# Mutating a minibinder against a Kutzneria carrier domain-containing protein

The target is a carrier domain-containing protein from Kutzneria.

Target sequence, possibly a single domain of the protein: MSSISEQTYQELASVILQCGGITVSIHRLSHRGTTFADIGVDSLGMLAVVRELEHRRRVDLGATAAQDCRTPHQLMSRLCEACDGEV

Starting minibinder: MSELERRFRRFRRTAIEALEKVVRAYRNGEMSIDQVYELALDFHRAMKRAARQFLAMGISREEQRFLTYMLDAFDELADEIRRARRRARRRQ

Predicted structure:
């Protein structure tokens, strides 16, 4: 599994601010141990974040993505896979 | 359109999706009854938090009615799931 680019985390930070009004640094987001709960993104926030990413990238992350992905790394990995290997 | 209005529209769409997810999970048996109940409670808590924030920011009367409707809908759904959970536990 390759490293997630800084640009991808920049986009995620933008989406989190847009959807949840939460400011978070790219350094914090890119740390593998950081959870969405640590950042203050709750279950409704996760639905909004996932839908916005799907809209921006024109991909389907799956019905359970918001519940499956506990960390930014997990979500960004899923996003990268969806963009590369879309069926 | 104001920033508050944009945030509320996004929230409205998300809240409807959350309700639909719980209803689907409950009806289709995609999750255990315990898992569905926990999901419903989790969304309900997030809904209450969002409602408090929006009310503090001074949303319209129409927007307030939506919040009341959604909170009531989640209450009713949680009650239905709790009753179903009780029935399932009695059969064990």
């Amino acid at each position: 599994m390759s490293s997630i680019s800084e640009q991808t985390y920049q986009e995620l930070a933008s989406v989190i601010l847009q959807c949840g009004g939460i400011t978070v640094s790219i350094h914090r987001l890119s740390h593998r141990g950081t959870t969405f709960a640590d950042i203050g993104v709750d279950s409704l926030g996760m639905l909004a974040v996932v839908r916005e990413l799907e809209h921006r990238r024109r991909v389907d992350l799956g019905a359970t993505a918001a519940q499956d992905c506990r960390t930014p790394h997990q979500l960004m990995s899923r996003l990268c896979e969806a963009c590369d290997g879309e069926v | 359109m104001s920033e508050l209005e944009r945030r509320f529209r996004r929230f409205r769409r998300t809240a409807i999706e959350a309700l639909e997810k719980v209803v689907r999970a409950y009806r289709n048996g995609e999750m255990s009854i315990d898992q569905v109940y926990e999901l419903a409670l989790d969304f309900h808590r997030a809904m209450k938090r969002a409602a408090r924030q929006f009310l503090a920011m001074g949303i319209s009367r129409e927007e307030q009615r939506f919040l009341t409707y959604m909170l009531d809908a989640f209450d009713e759904l949680a009650d239905e799931i709790r009753r179903a959970r009780r029935r399932a536990r009695r059969r064990q």

All structures and binding outcomes here are computational predictions, and none has been measured.

## The helix 1 and helix 2 face

Mutant 1 combines T14L, D42T and A46Y. In the starting binder, Thr14 on helix 1 rests against target Leu44, Leu47 and Ala48. On helix 2, binder Asp42 grazes target Ser43, and Ala46 sits against the target's own Asp42 and Leu44. The combination is predicted to be severely damaging, and the starting design stays. No reliable complex emerges. Larger side chains at 14 and 46 may crowd the interface, but no single mutation can be blamed.

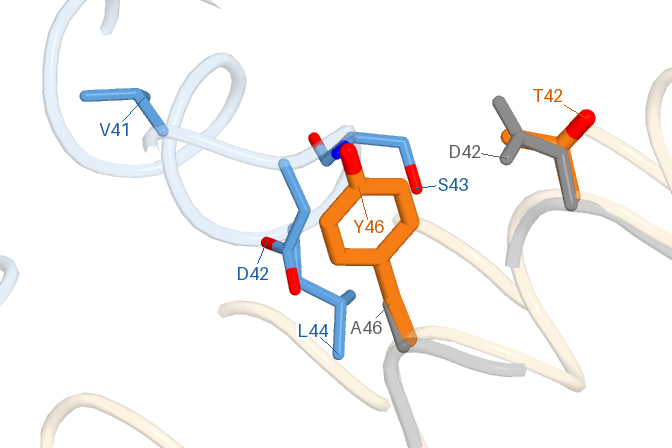
A46Y and D42T overlaid on the earlier pose near target Asp42, Ser43 and Leu44, with old side chains gray, new ones orange and target residues blue. Only one of the repeated predictions is pictured each time, with dashes for its possible hydrogen bonds; the text counts only contacts that most of the models share.

Mutant 2 carries K21L and L39M. Lys21 on helix 1 hydrogen-bonds to the backbone of target Ala63, while Leu39 on helix 2 just reaches target Gln67. The pair is predicted to be advantageous and becomes the best design so far. Leu21 gives up the hydrogen bond and only brushes Ala63, whereas Met39 settles against Gln67. Methionine's longer, flexible chain may close a gap there, although either mutation could supply the gain.

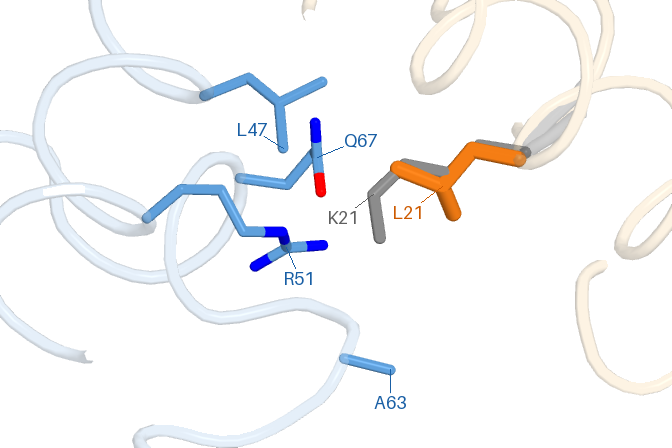
K21L beside target Leu47, Arg51, Ala63 and Gln67.

Mutant 3 is D42N alone, at a binder residue whose backbone now hydrogen-bonds to target Ser43. It is predicted to be damaging and is dropped. Asn42 makes the same backbone bond, so the contacts do not explain why removing the charge costs anything.

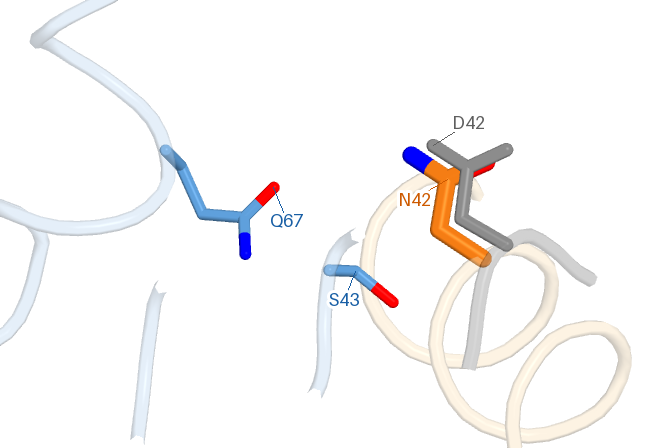
Binder D42N with target Ser43 and Gln67.

Mutant 4 brings together R10A, E17D and D42E. On helix 1, Arg10 hydrogen-bonds to the backbone of target Gln18 and lies against Gln18 and Cys19, while Glu17 forms a salt bridge with target Arg51. Binder Asp42 has its backbone bond to target Ser43. The set is predicted to be tolerated, with no clear gain, and is not kept. Ala10 loses steady contact, Asp17 only skims target Leu47 and Arg51, and Glu42 preserves the backbone bond. Binder Leu21 sits more snugly on target Ala63, which may offset the losses.

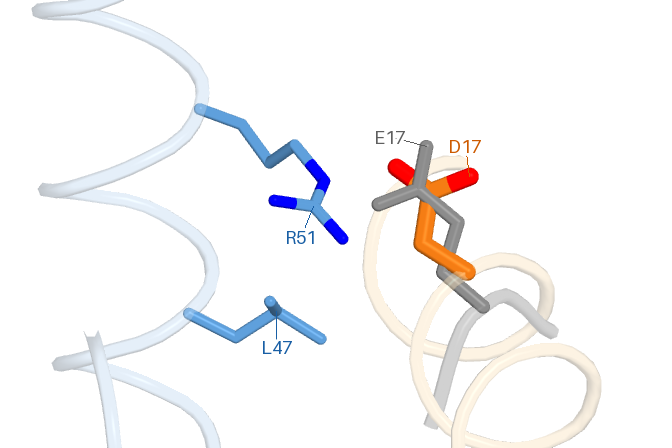
E17D facing target Leu47 and Arg51.

## Along helix 2

Mutant 5 introduces Q35R, where the binder's glutamine has no lasting contact with the target. The mutation is predicted to be damaging, and Gln35 stays. The binder adopts a different pose, in which Arg35 forms a salt bridge with target Asp60 but also approaches the positive target Arg51. In this pose, repulsion or the rearrangement itself may outweigh the new ion pair.

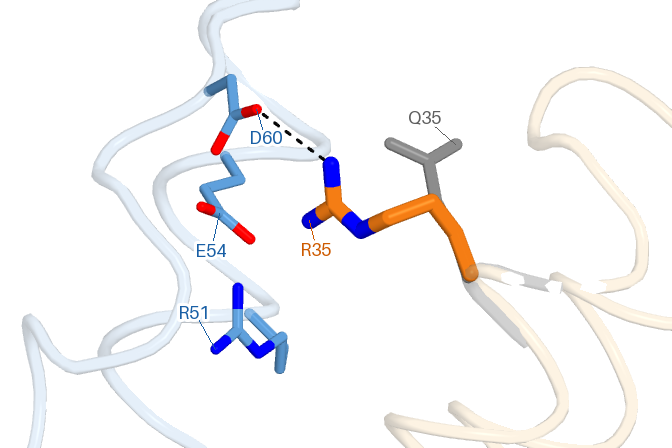
Q35R near target Arg51, Glu54 and Asp60, with the old binder overlaid on the new pose.

Mutant 6 contains F11Y, M39V and D42P. Phe11 on helix 1 lightly touches target Leu44, Met39 leans on target Gln67, and the backbone of binder Asp42 bonds to target Ser43. Together they are predicted to be severely damaging and are discarded. The model cannot place this binder with confidence. Proline lacks the amide hydrogen that helical hydrogen bonding needs, making Pro42 a plausible suspect, though its effect is not isolated.

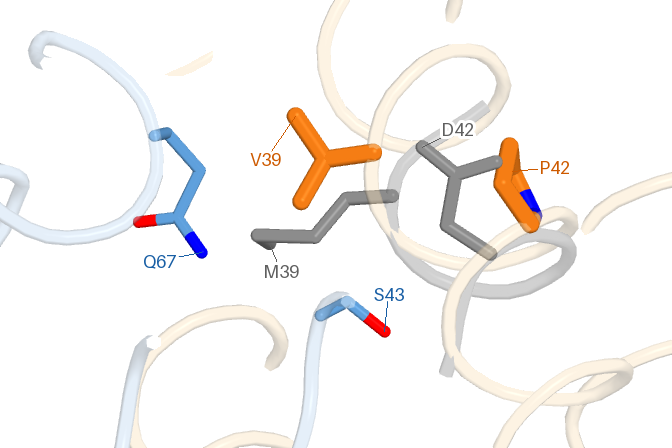
M39V and D42P overlaid on the earlier pose, with target Ser43 and Gln67.

Mutant 7 makes the single mutation A46P, replacing the alanine that sits against target Asp42 and Leu44. This is predicted to be severely damaging, so the best design so far stands. There is no dependable pose to inspect. Proline probably distorts helix 2 just where it meets the target.

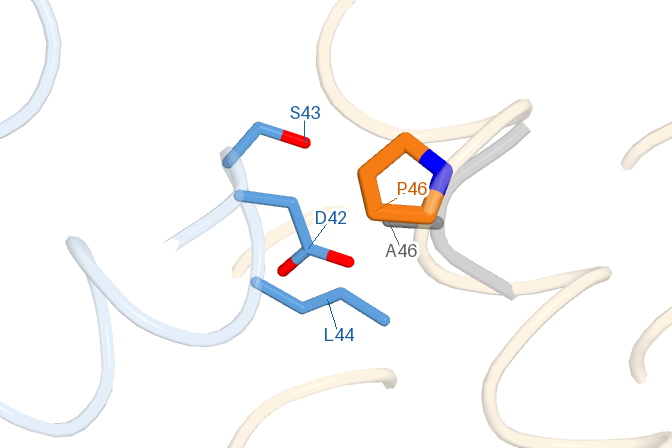
A46P overlaid on the earlier pose beside target Asp42, Ser43 and Leu44.

## Around target Leu44 and the interface rim

Mutant 8 combines A15V, E17D and M47L. Ala15 on helix 1 grazes target Leu44, Met47 on helix 2 presses against that same leucine, and Glu17 pairs with target Arg51. The trio is predicted to be advantageous, and all three mutations enter the best design so far. Val15 and Leu47 each touch Leu44 lightly, and Asp17 holds the salt bridge. Elsewhere, binder Leu21 closes onto target Ala63, while binder Arg10 stops resting against target Gln18. The new hydrophobic side chains may seat the two helices better, but the contacts point to no clear cause.

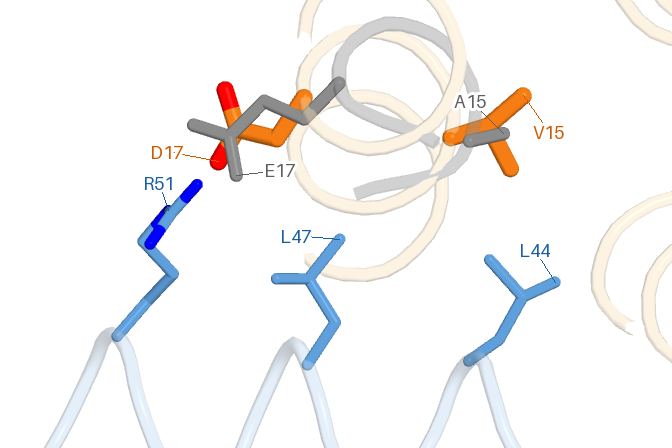
E17D and A15V with target Leu44, Leu47 and Arg51.

Mutant 9 carries R9A on helix 1 and L41V on helix 2, where neither original residue consistently meets the target. The pair is predicted to be tolerated but offers no advantage and is set aside. Ala9 and Val41 also stay out of contact, which probably explains the neutral result.

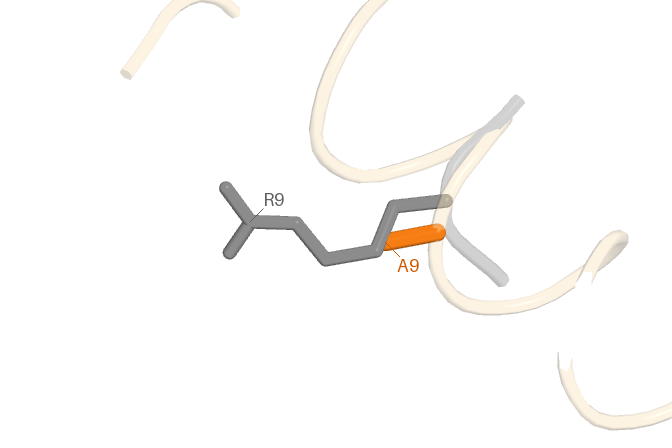
R9A, with no target residue near enough to draw.

Mutant 10 pairs R10I with R49E. Arg10 hydrogen-bonds to the backbone of target Gln18, and Arg49 on helix 2 forms a salt bridge with target Asp42. The mutant is predicted to be tolerated, about level with the best design so far, and is not adopted. Ile10 lies against Gln18 without the hydrogen bond, Glu49 has no stable partner, and binder Phe11 loses its packing against target Leu44. Both polar contacts appear dispensable, perhaps because water can satisfy these groups nearly as well.

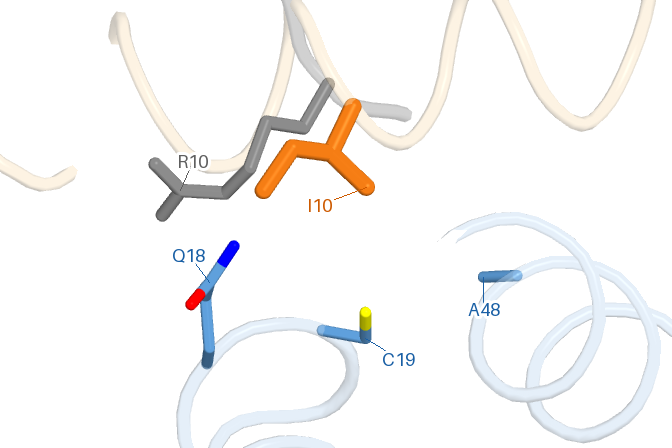
R10I near target Gln18, Cys19 and Ala48.

Mutant 11 consists of M31N, M39Y and A46H. Met31, in a binder loop, rests on target Thr64, Met39 on target Gln67, and Ala46 on target Asp42 and Leu44. The result is predicted to be severely damaging, and none of the three is retained. No trustworthy binding geometry is found. Rings at 39 and 46 may be too bulky, and the loop loses a hydrophobic side chain, but these effects cannot be separated.

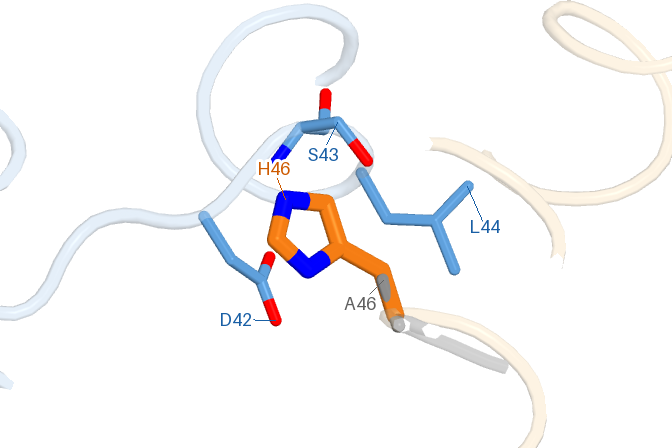
A46H overlaid on the earlier pose next to target Asp42, Ser43 and Leu44.

Mutant 12, E38D, shortens a helix 2 side chain that has no regular contact with the target. It is predicted to be tolerated, with essentially no change, so Glu38 remains. Asp38 keeps the charge and likewise finds no target partner, so the interface probably feels little difference.

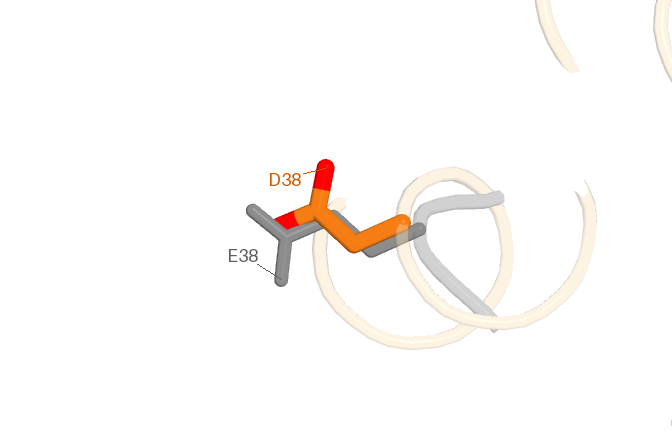
E38D, with no target residue within drawing range.

## The target's Asp42–Leu44 patch

Mutant 13 introduces A46D, where the binder's methyl group lies against target Asp42 and Leu44. The mutation is predicted to be advantageous and joins the best design so far. Asp46 preserves those contacts and adds hydrogen bonds to the side chain and backbone of target Ser43. This serine begins a target helix, where exposed backbone amides commonly welcome a carboxylate. The bonds seem to outweigh repulsion from the nearby target Asp42.

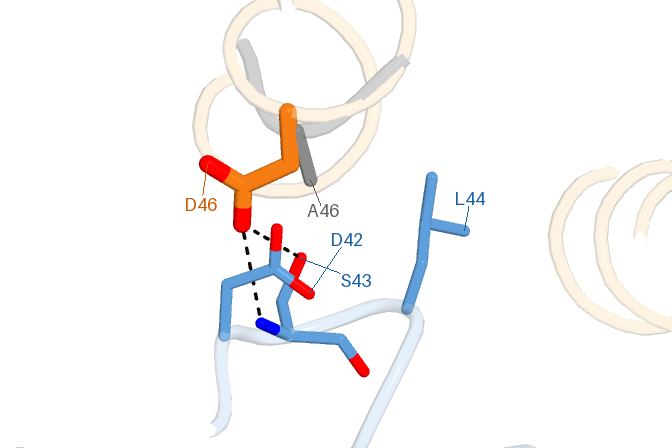
A46D with target Asp42, Ser43 and Leu44.

Mutant 14 combines R10V and D46N. Arg10 now rests against target Gln18, and Asp46 has its hydrogen bonds to target Ser43. The pair is predicted to be damaging and is rejected. Val10 only grazes target Cys19. Asn46 keeps the packing and the bond to the Ser43 side chain but loses the one to its backbone. Binder Asp42 trades its backbone bond to Ser43 for a side-chain bond, binder Asp17 gains contact with target Leu47, and binder Met31 slips off target Thr64. Since other Arg10 replacements appear in tolerated mutants, losing the carboxylate at 46 is the likelier cause, though it is not tested alone.

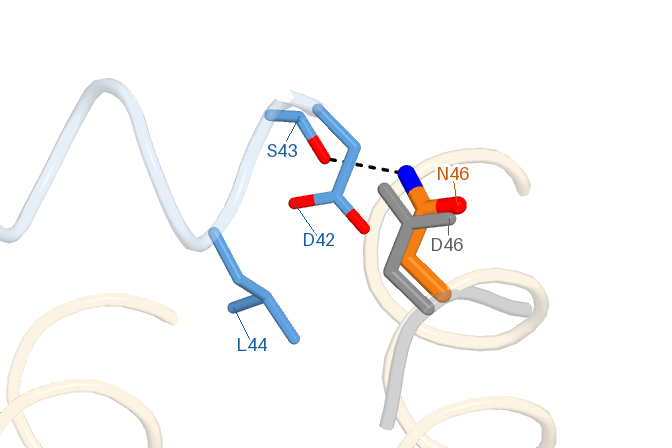
D46N opposite target Asp42, Ser43 and Leu44.

Mutant 15 carries Q35R, D42N and D75E. Gln35 on helix 2 and Asp75 on helix 3 have no settled target contacts, and binder Asp42 bonds through its backbone to target Ser43. The set is predicted to be tolerated, without benefit, and is not carried forward. Asn42 keeps the backbone bond, and Glu75 stays off the target. Arg35 now pairs with target Asp68, without the close approach to target Arg51 seen in mutant 5, which may explain the milder result.

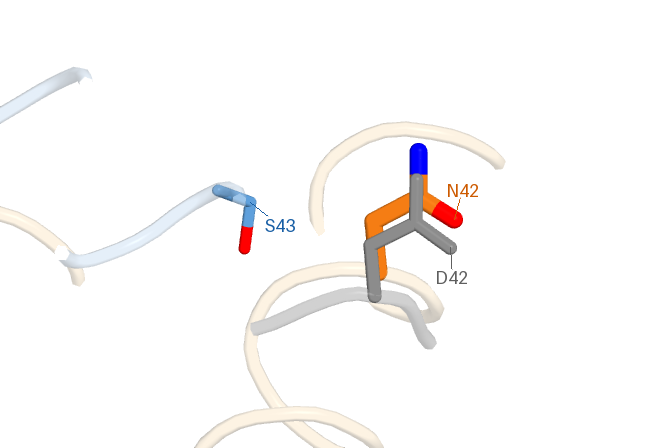
Binder D42N beside target Ser43.

Mutant 16 is D42N by itself, again replacing the aspartate whose backbone bonds to target Ser43. This time it is predicted to be tolerated, and the best design so far is unchanged. The bond persists, as it does in mutant 3, where the same mutation is damaging. The mutations adopted since then may make the charge at 42 less important, so a verdict in one background need not hold in another.

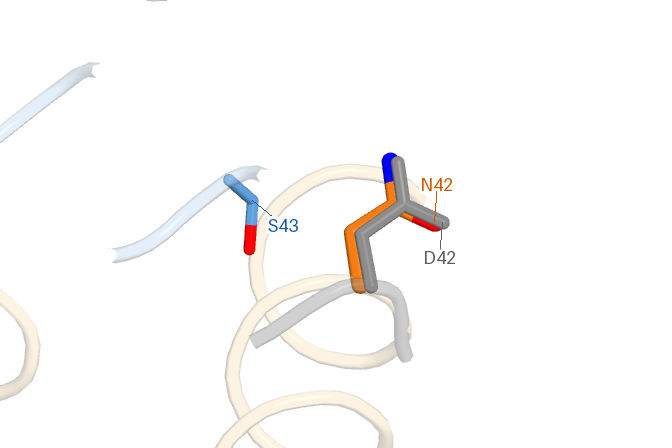
The binder's D42N mutation and target Ser43.

Mutant 17 joins R12E to the reversion D46A. Arg12 on helix 1 has no persistent target contact, while Asp46 hydrogen-bonds to target Ser43 and rests against target Asp42 and Leu44. The mutant is predicted to be damaging and is dropped. Glu12 also stays out of contact, and Ala46 keeps the packing but cannot make the hydrogen bonds. This mirrors mutant 13 and suggests that those bonds matter, although R12E could contribute.

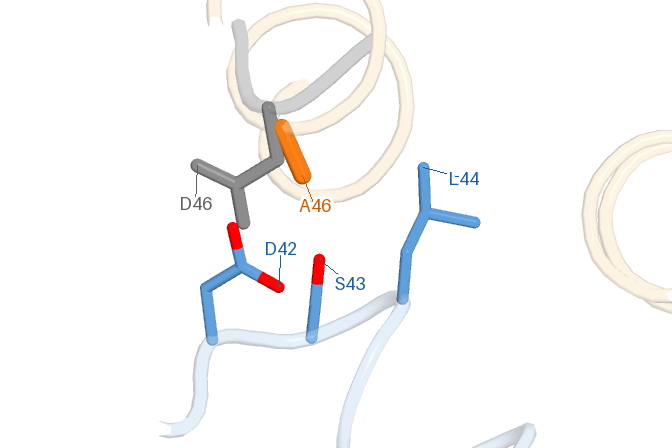
D46A near target Asp42, Ser43 and Leu44.

Mutant 18, D46E, adds one methylene to the side chain that bonds to target Ser43. It is predicted to be severely damaging, and Asp46 stays. Glu46 retains the bonds to Ser43, remains near target Asp42 and even adds a bond to the backbone of target Leu44. However, binder Phe11 comes away from Leu44, and binder Asp42 loses its backbone bond to Ser43. The longer side chain may satisfy its own partners while prying neighbouring contacts apart.

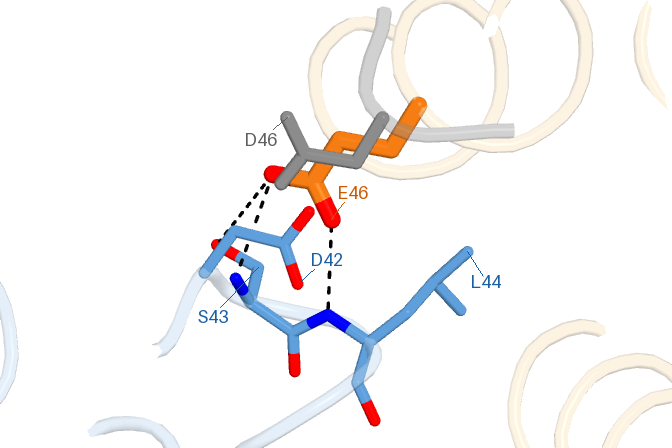
D46E alongside target Asp42, Ser43 and Leu44.

## The target helix from Leu44 to Arg51

Mutant 19 combines D17Y and L47F. Binder Asp17 forms the salt bridge with target Arg51, and binder Leu47 lightly touches target Leu44. The pair is predicted to be damaging and is not kept. Tyr17 lies against target Leu47 and Arg51 but cannot form the ion pair. Binder Phe47 still only grazes Leu44, and binder Phe11 loses its hold on that leucine. The lost charge, aromatic crowding or both may be responsible.

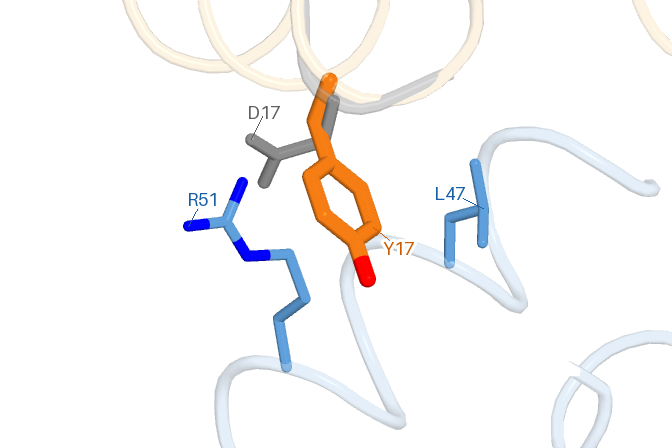
D17Y with target Leu47 and Arg51.

## The whole interface

The best design overall is mutant 13, which carries A15V, E17D, K21L, L39M, A46D and M47L. Together these are predicted to be strongly advantageous relative to the start, and the interface is modelled with confidence.

Final sequence: MSELERRFRRFRRTVIDALELVVRAYRNGEMSIDQVYEMALDFHRDLKRAARQFLAMGISREEQRFLTYMLDAFDELADEIRRARRRARRRQ

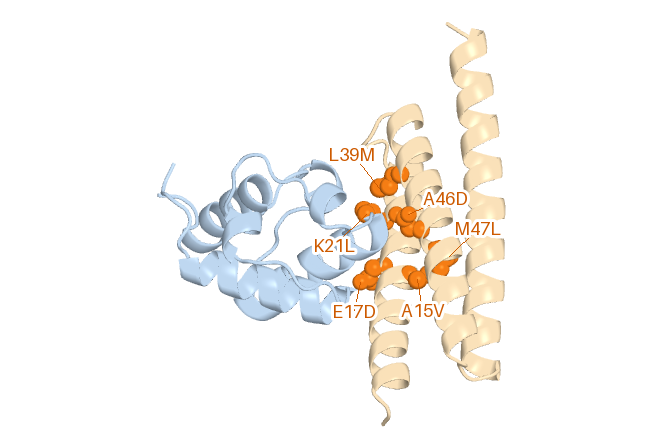
The final complex, with the target pale blue, the binder pale orange and side chains that differ from the start as orange spheres.

The predictions favor a binder that covers target Leu44 and Leu47 with nonpolar surface and offers a short carboxylate to target Ser43. Binder Phe11, Thr14 and Phe43 provide that surface, although none is varied alone. Aspartate at binder position 46 is the best-supported choice, since it gives the only gain traced to a single mutation. Position 42 also bonds to Ser43, but through its backbone, and accepts glutamate or asparagine in some backgrounds.

Around this core, the predictions favor an acidic residue at binder position 17 for target Arg51, and hydrophobic side chains at 21, 31 and 39 against target Ala63, Thr64 and Gln67. Modest aliphatic residues suit positions 15 and 47. These preferences all rest on combined mutations. Binder Arg10 and Arg49 reach the target but appear replaceable.

The predictions disfavor proline in the contacting stretch of helix 2 and the extra length of glutamate at 46. With less certainty, they also disfavor rings or other neutral side chains at 46, and aromatic residues at 17 and 47 together. A side chain that gains contacts of its own while displacing those of its neighbours is a poor trade in these models.